Scientist: The target is a Flavobacterium nitrogen regulatory protein of the P-II family: MKLILITAISDYQKAIQEVLKKIGVKHYSFHDVHGYTQESQQEIEDNWFGAEIPSTDSVLFHIFLEDTQYDALTEAVQSLNASLDSESKVHVISLKIENHV

The starting binder is a nanobody: ELQLVESGGGLVQAGGSLTVSCAASGSGGPPIVMGWSRQAPGKERELVAEIYGESHKKYADTVKGRFTISRDNAKNTLYLQMNSLKPEDTAMYYCAALGLDRRRPSLVDYWGQGTQVTVSG

Predicted complex (target, then binder):
Amino acid sequence: MKLILITAISDYQKAIQEVLKKIGVKHYSFHDVHGYTQESQQEIEDNWFGAEIPSTDSVLFHIFLEDTQYDALTEAVQSLNASLDSESKVHVISLKIENHV
Amino acid sequence: ELQLVESGGGLVQAGGSLTVSCAASGSGGPPIVMGWSRQAPGKERELVAEIYGESHKKYADTVKGRFTISRDNAKNTLYLQMNSLKPEDTAMYYCAALGLDRRRPSLVDYWGQGTQVTVSG
């Protein structure tokens, strides 16, 4: 069993949920987060007067995934990312679990 | 927008082999998951095989070891190689895909019209 974190812009929440449904992931949690990426120093300086800090509405998923489901998830997300028109991609991080109760 | 057209169905004797194909066309990126389902007369549609992305494959227990799903991305074509065919494999075989809805970043199912496979003997 692995802990999987999935991050993406909120627009992709429904697509990620459909992938998880297709794979047969029955239980997961997700919540809204604010995403930030620093694009360039010039963009920061052009916003000198303290206008809005640029952030992106994003979603973070927490998934306890069976090891047998991992390849299906990674293949599906890779294909989803290849199909997306934007430069914002779905990111998958896999962590080993030391202890679980 | 994704359109799926099956071909290669036909009549084959028990123990024989047959390959069915599914040509995918339309705008957009590659489907997320592609697969084959089948429906015999008087039965519900059942999953036969799926391919996730390019390489991860799943099979129904009833076809494991006899059927092979594969995908040629250059031709945008999905295949099902069926060996050691049995009369109970007789069904309409449908190509299916899970892909992006072009109007929003959500996934929808796409289905072909089906191709008939009949196994005699």

Where do they meet?

Colleague: Mostly on two helical stretches of the target, around D11 to I23 and T68 to S83. Numbering is sequential along each chain, with no antibody scheme. All structures and binding outcomes here are computed predictions, not measurements.

Scientist: In the binder's CDR1, I32 rests on target A76, S79 and L80, and V33 on target K22. Which way do I32L and V33Y together shift affinity?

Colleague: Downward, by prediction. The mutant has no reliable placement, so contacts cannot explain the loss.

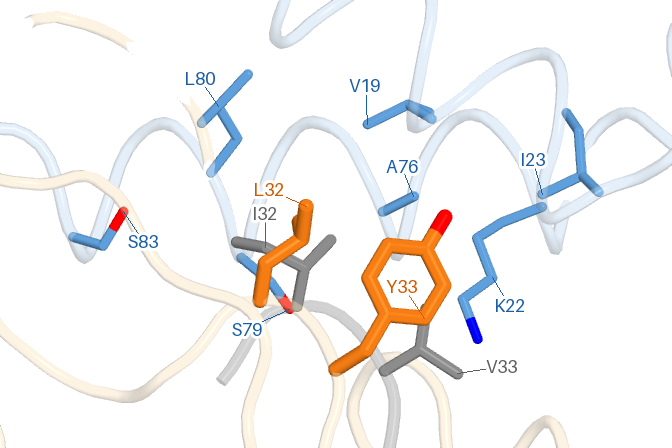
I32L and V33Y near target K22, A76 and L80, with old side chains gray, new ones orange and target residues blue. Only one of the repeated predictions is pictured each time, with dashes for its possible hydrogen bonds; the text goes by what most predictions agree on, which may be fewer bonds.

Scientist: In CDR3, L100 touches target L80 and S83, and P105 touches D11 and Y12. Is the L100M, P105L mutant a stronger or weaker candidate?

Colleague: Far stronger, the prediction says, and it becomes the parent for further comparisons. M100 meets target A15 and S83, L105 keeps proline's partners, and binder R102 gains a hydrogen bond to the S83 backbone. Removing proline may let the loop settle, though either replacement could be responsible.

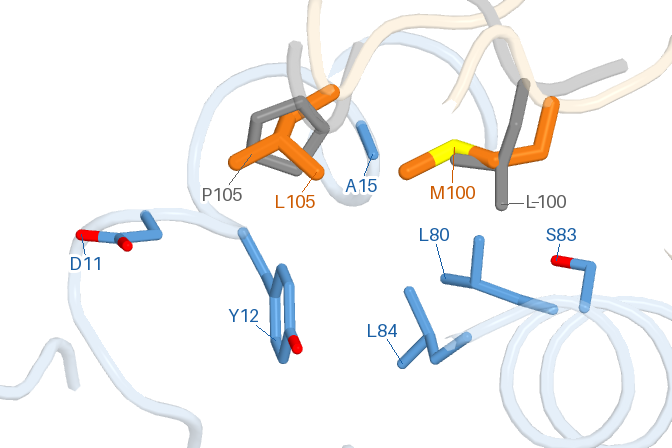
P105L and L100M near target D11, Y12, A15 and S83.

Scientist: The backbone of CDR2's E54 hydrogen-bonds to target E75, while L105 covers D11 and Y12. Would E54D with L105G be a step backward?

Colleague: Yes, predicted binding worsens sharply. D54 keeps the bond but puts its negative charge near E75, and G105 only grazes D11. Repulsion and lost packing may both contribute.

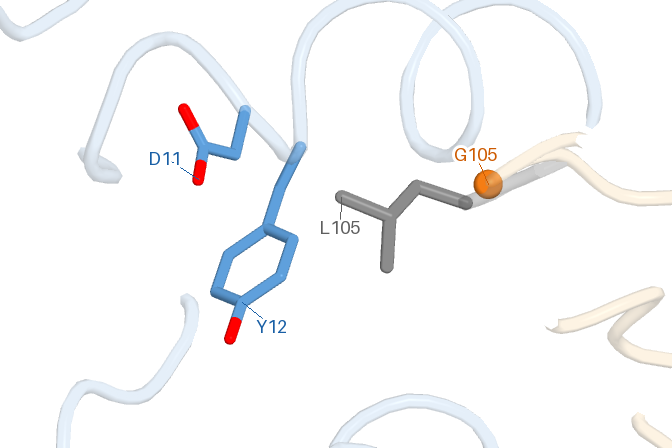
L105G beside target D11 and Y12.

Scientist: CDR2's Y52 leans on target A72 in this parent. Where does Y52W send affinity?

Colleague: It is expected to drop. Tryptophan reaches target K22, I23, A72 and A76, but binder E54 loses its bond to E75, and L105 leaves Y12. The larger ring may nudge the binder out of position.

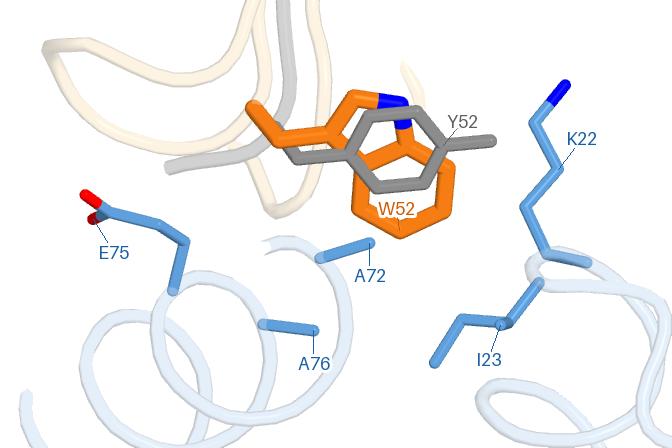
Y52W among target K22, I23, A72 and A76.

Scientist: CDR2's E50 forms a salt bridge with target K22. CDR3's L107 touches target E18 and V19, with a backbone hydrogen bond to E18. Is E50D plus L107F stronger or weaker?

Colleague: Much weaker, as modelled, with no dependable bound arrangement. The shorter acid might not reach the lysine, or the ring might not fit.

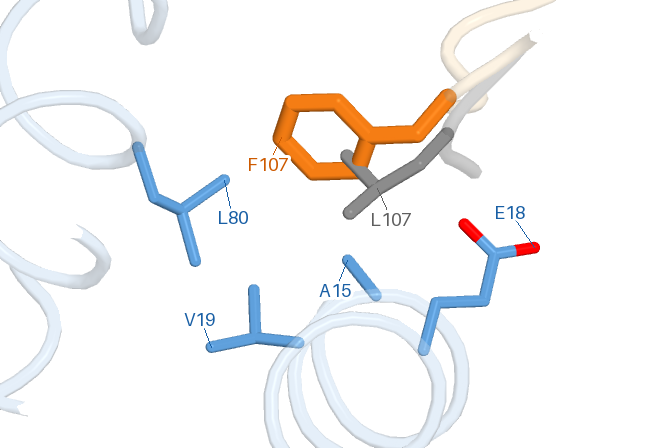
L107F near target A15, E18 and V19.

Scientist: CDR1's P30 lies against target A82 and S83, and CDR2's H56 against D71 and A72. Do P30N and H56F set the binder back?

Colleague: No, predicted binding stands about still, and the parent stays. N30 just brushes target S79 and S83, while F56 keeps histidine's partners. Both positions seem tolerant.

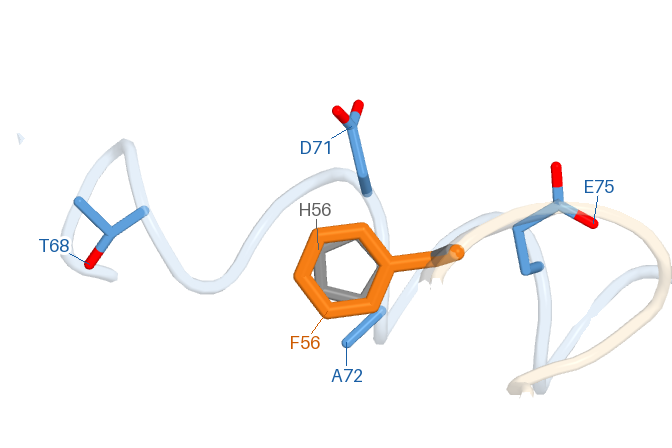
H56F beside target D71 and A72.

Scientist: CDR3's G99 has no lasting target contact. Which way does G99V move affinity?

Colleague: Upward, by prediction, making this the new parent. Valine has no steady contact either, but binder P30 regains a backbone hydrogen bond to target S83, and Y52 touches I23. Replacing flexible glycine may steady the loop.

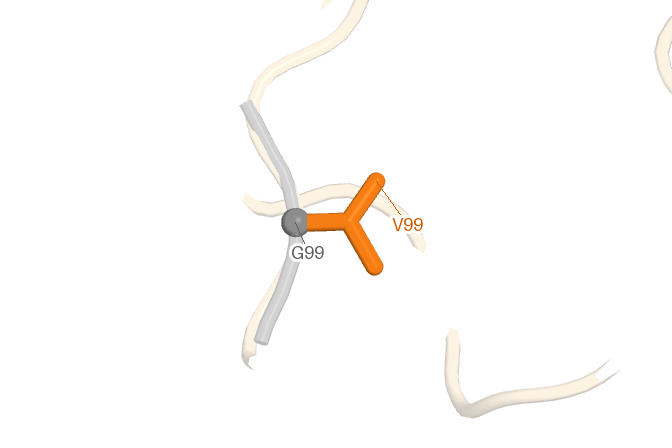
G99V, with no target residue close enough to draw.

Scientist: Binder I32 sits on target A76, S79 and L80, and CDR3's S106 on K14. Do I32E and S106K make a stronger or weaker candidate?

Colleague: A far weaker one, as computed. The binder adopts a different orientation, with E32 against the target's P54 and S55, and K106 skimming target Q41. Burying a charge on the original, largely nonpolar patch is probably costly, and target K14 may repel the lysine.

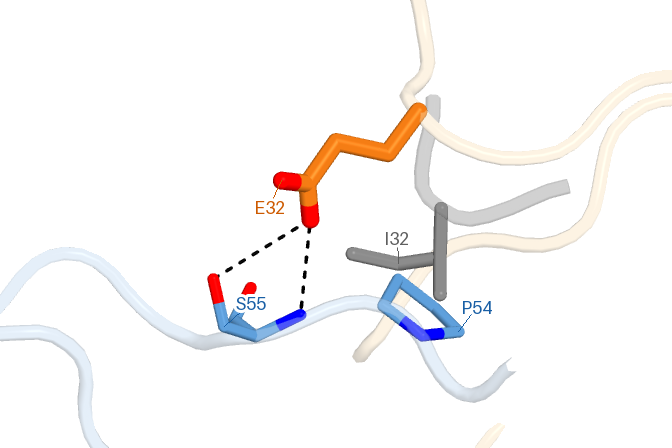
I32E near target P54 and S55, with the old binder overlaid on the new pose.

Scientist: Binder V33 touches target K22, and CDR2's S55 hydrogen-bonds to target E75. Are V33L and S55R a step backward?

Colleague: Yes, modelled binding worsens. L33 still touches K22 and R55 forms a salt bridge with E75, so the contacts offer no clear reason. An exposed salt bridge often gains little over contact with water.

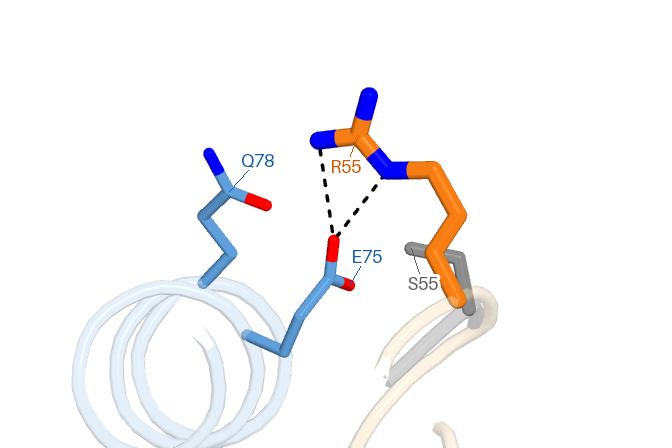
S55R near target E75 and Q78.

Scientist: Binder E54 bonds to target E75 through its backbone, and L105 meets D11 and Y12. How do E54L and L105I shift affinity?

Colleague: Downward, according to the prediction. Those contacts survive, but binder P30 loses its hydrogen bond to target S83. Isoleucine branches closer to the backbone and may alter the loop, though E54L could equally matter.

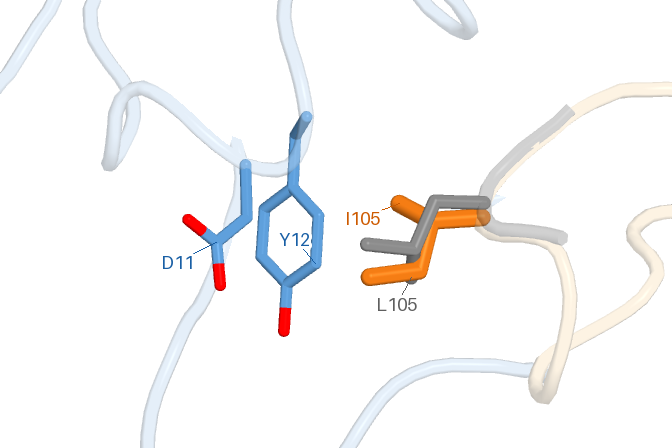
L105I beside target D11 and Y12.

Scientist: Binder M100 contacts target A15, L80 and S83. Would M100F be stronger or weaker?

Colleague: Stronger, as predicted, and it becomes the parent. Phenylalanine keeps those partners and adds target Y12 and L84, although binder P30 loses its bond to S83. The ring probably fills the hydrophobic space between the helices more completely.

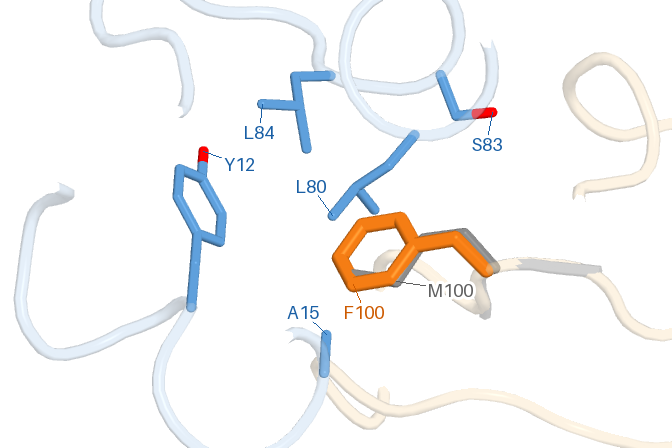
M100F among target Y12, A15, L80, S83 and L84.

Scientist: Binder S55 hydrogen-bonds to target E75. Would S55F be a setback?

Colleague: No, expected binding is about level, so the parent stays. The ring lies against E75, and binder L107 loses contact with target A15. The serine's hydrogen bond appears dispensable.

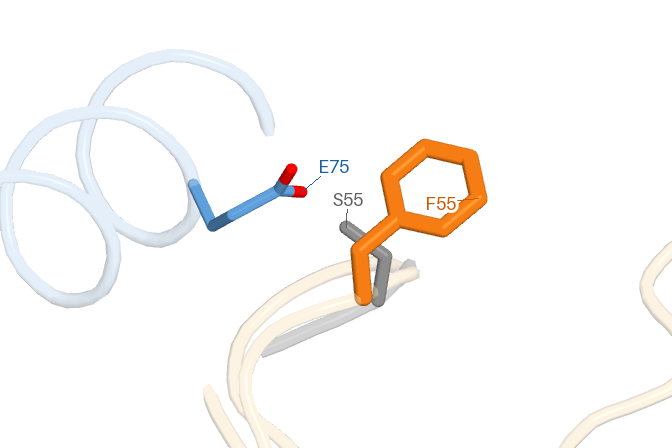
S55F beside target E75.

Scientist: And which way does affinity go if S55N replaces that same partner of target E75?

Colleague: Neither way, by prediction, and serine stays. Asparagine both hydrogen-bonds to E75 and rests against it, apparently an even exchange of small polar groups.

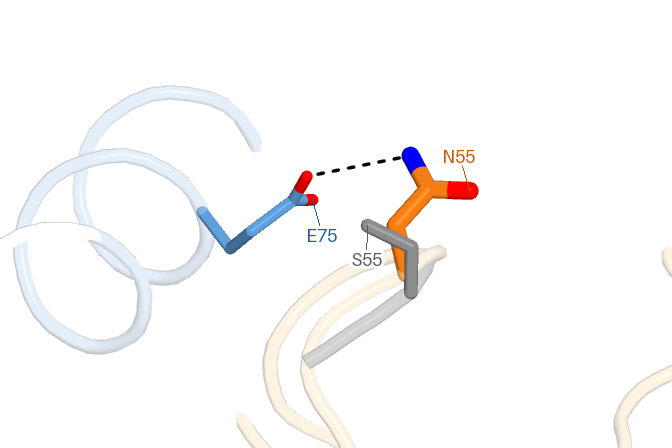
S55N beside target E75.

Scientist: CDR3's L98 lies along target K22. Is L98E a stronger or weaker candidate?

Colleague: Weaker, as modelled. Despite its opposite charge, glutamate hardly reaches K22. Binder E54 also loses its bond to target E75, and L107 its contact with A15. This position probably needs to cover the lysine's hydrocarbon stem, with binder E50 already pairing the charge.

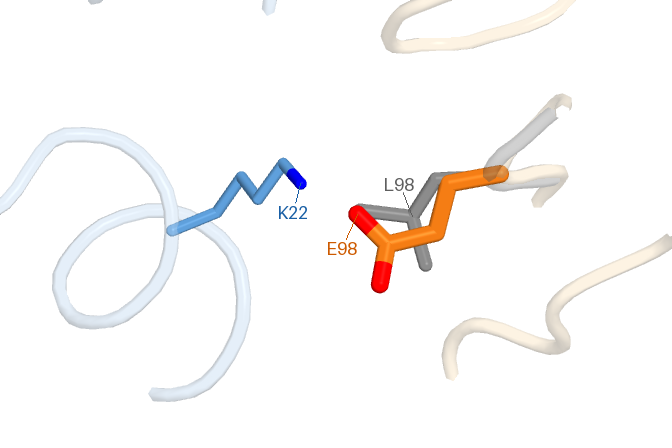
L98E beside target K22.

Scientist: In this parent, E54 retains its backbone bond to target E75, and L105 touches only D11. Are E54D and L105G a step backward here?

Colleague: Yes, predicted binding worsens. D54 keeps the bond but again brings like charges together, and G105 makes only glancing contact with target D11, K14 and A15. Glycine may also loosen the loop.

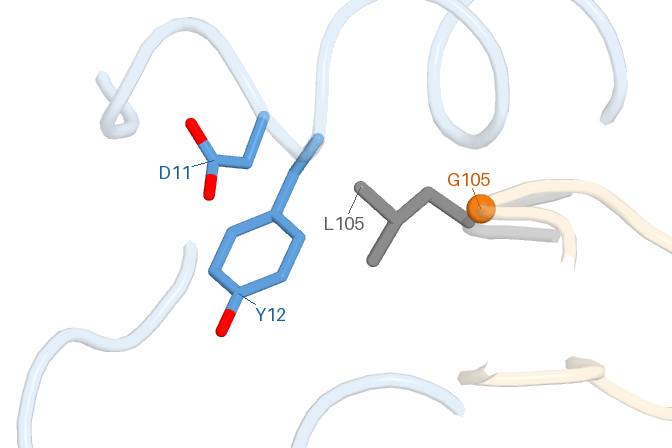
L105G near target D11 and Y12.

Scientist: Binder H56 rests on target D71 and A72, and S106 on K14. Where do H56F and S106E take affinity?

Colleague: It is expected to stay about the same, and neither is kept. F56 adds target T68 and E75. E106 forms a salt bridge with K14 but sits near target E18, so attraction and repulsion may cancel.

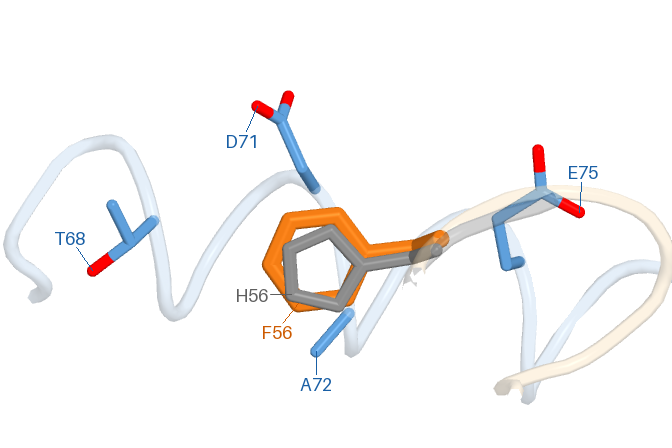
H56F among target T68, D71, A72 and E75.

Scientist: Now pair H56F, over target D71 and A72, with L107P. The leucine touches target A15, E18 and V19, and its backbone bonds to E18. Stronger or weaker?

Colleague: Weaker, by prediction. F56 adds target E75, while P107 loses V19 and the hydrogen bond. Proline, lacking a backbone amide hydrogen, is the likelier cause, since other mutants carrying H56F hold level.

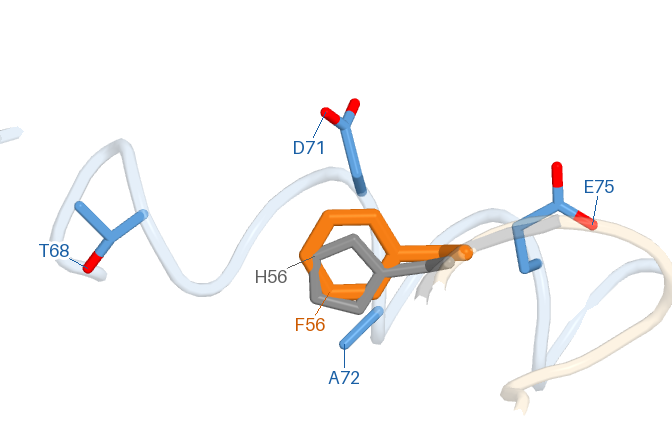
H56F near target D71, A72 and E75.

Scientist: Binder Y52 hydrogen-bonds to the target's K22 backbone and touches I23 and A72, while L98 covers K22. Would Y52R with L98D be a step backward?

Colleague: Yes, a large one in predicted binding, and no convincing placement emerges. Two charges probably substitute poorly for the ring and leucine around K22.

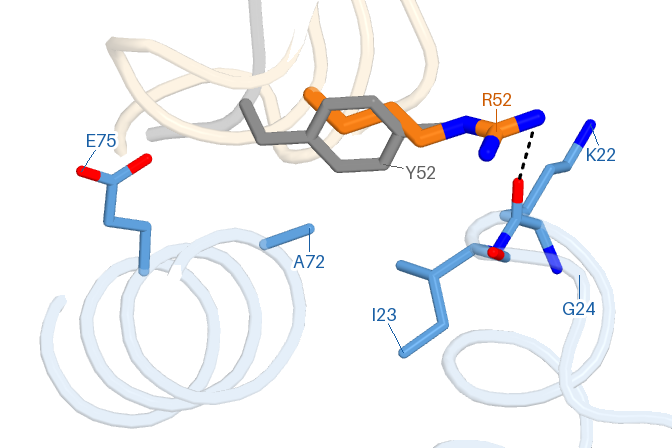
Y52R near target K22, I23 and A72.

Scientist: Binder I32 spans target A76, S79 and L80, and Y52 has those same partners, K22, I23 and A72. Which way do I32T and Y52F shift affinity?

Colleague: Downward, as computed. T32 holds only A76, and F52 keeps the ring contacts but lacks the hydroxyl that bonds to K22. Either loss could explain it.

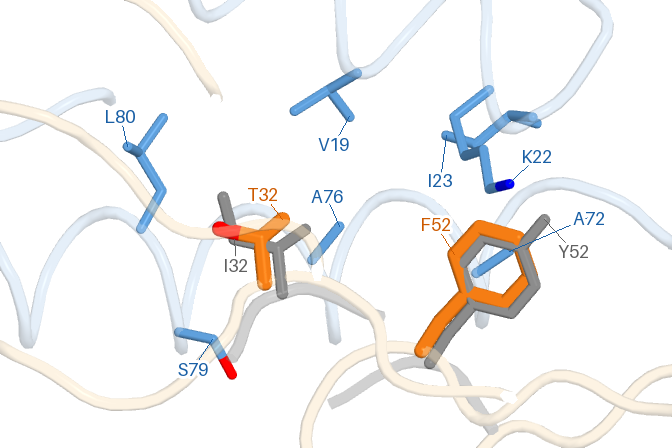
Y52F and I32T near target K22, I23, A72, A76 and L80.

Scientist: Which design comes out best overall?

Colleague: The one carrying G99V, L100F and P105L, predicted to bind far better than the start: ELQLVESGGGLVQAGGSLTVSCAASGSGGPPIVMGWSRQAPGKERELVAEIYGESHKKYADTVKGRFTISRDNAKNTLYLQMNSLKPEDTAMYYCAALVFDRRRLSLVDYWGQGTQVTVSG

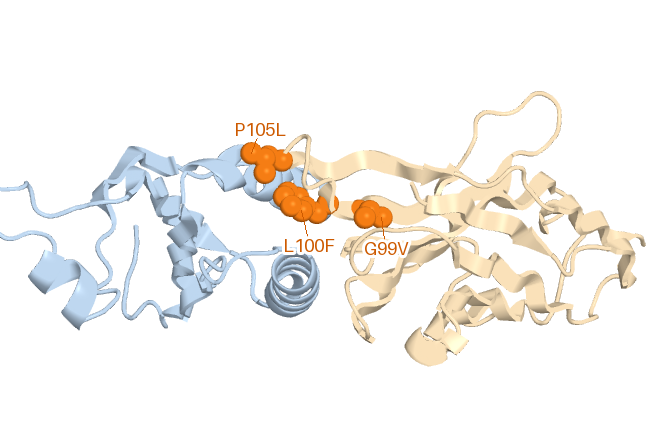
The final complex, with the target pale blue, the binder pale orange and side chains differing from the start as orange spheres.

Scientist: So what does this target want from a binder?

Colleague: The predictions favor hydrophobic coverage of its helices: binder F100 between target Y12 and L80, I32 over A76 and L80, and L107 on A15 and V19, its backbone free to bond to E18. Around target K22, they favor binder E50 for the charge, L98 for the stem and Y52 for the backbone. Valine at 99 and leucine at 105 seem to suit the loop, although the evidence at 32, 50, 105 and 107 comes only from paired replacements.

Binder positions 30, 55 and 56 appear more forgiving. The predictions argue against charges at 32, 52 or 98, tryptophan at 52, glycine at 105 and proline at 107, and neither mutant with an added salt bridge improves on its parent.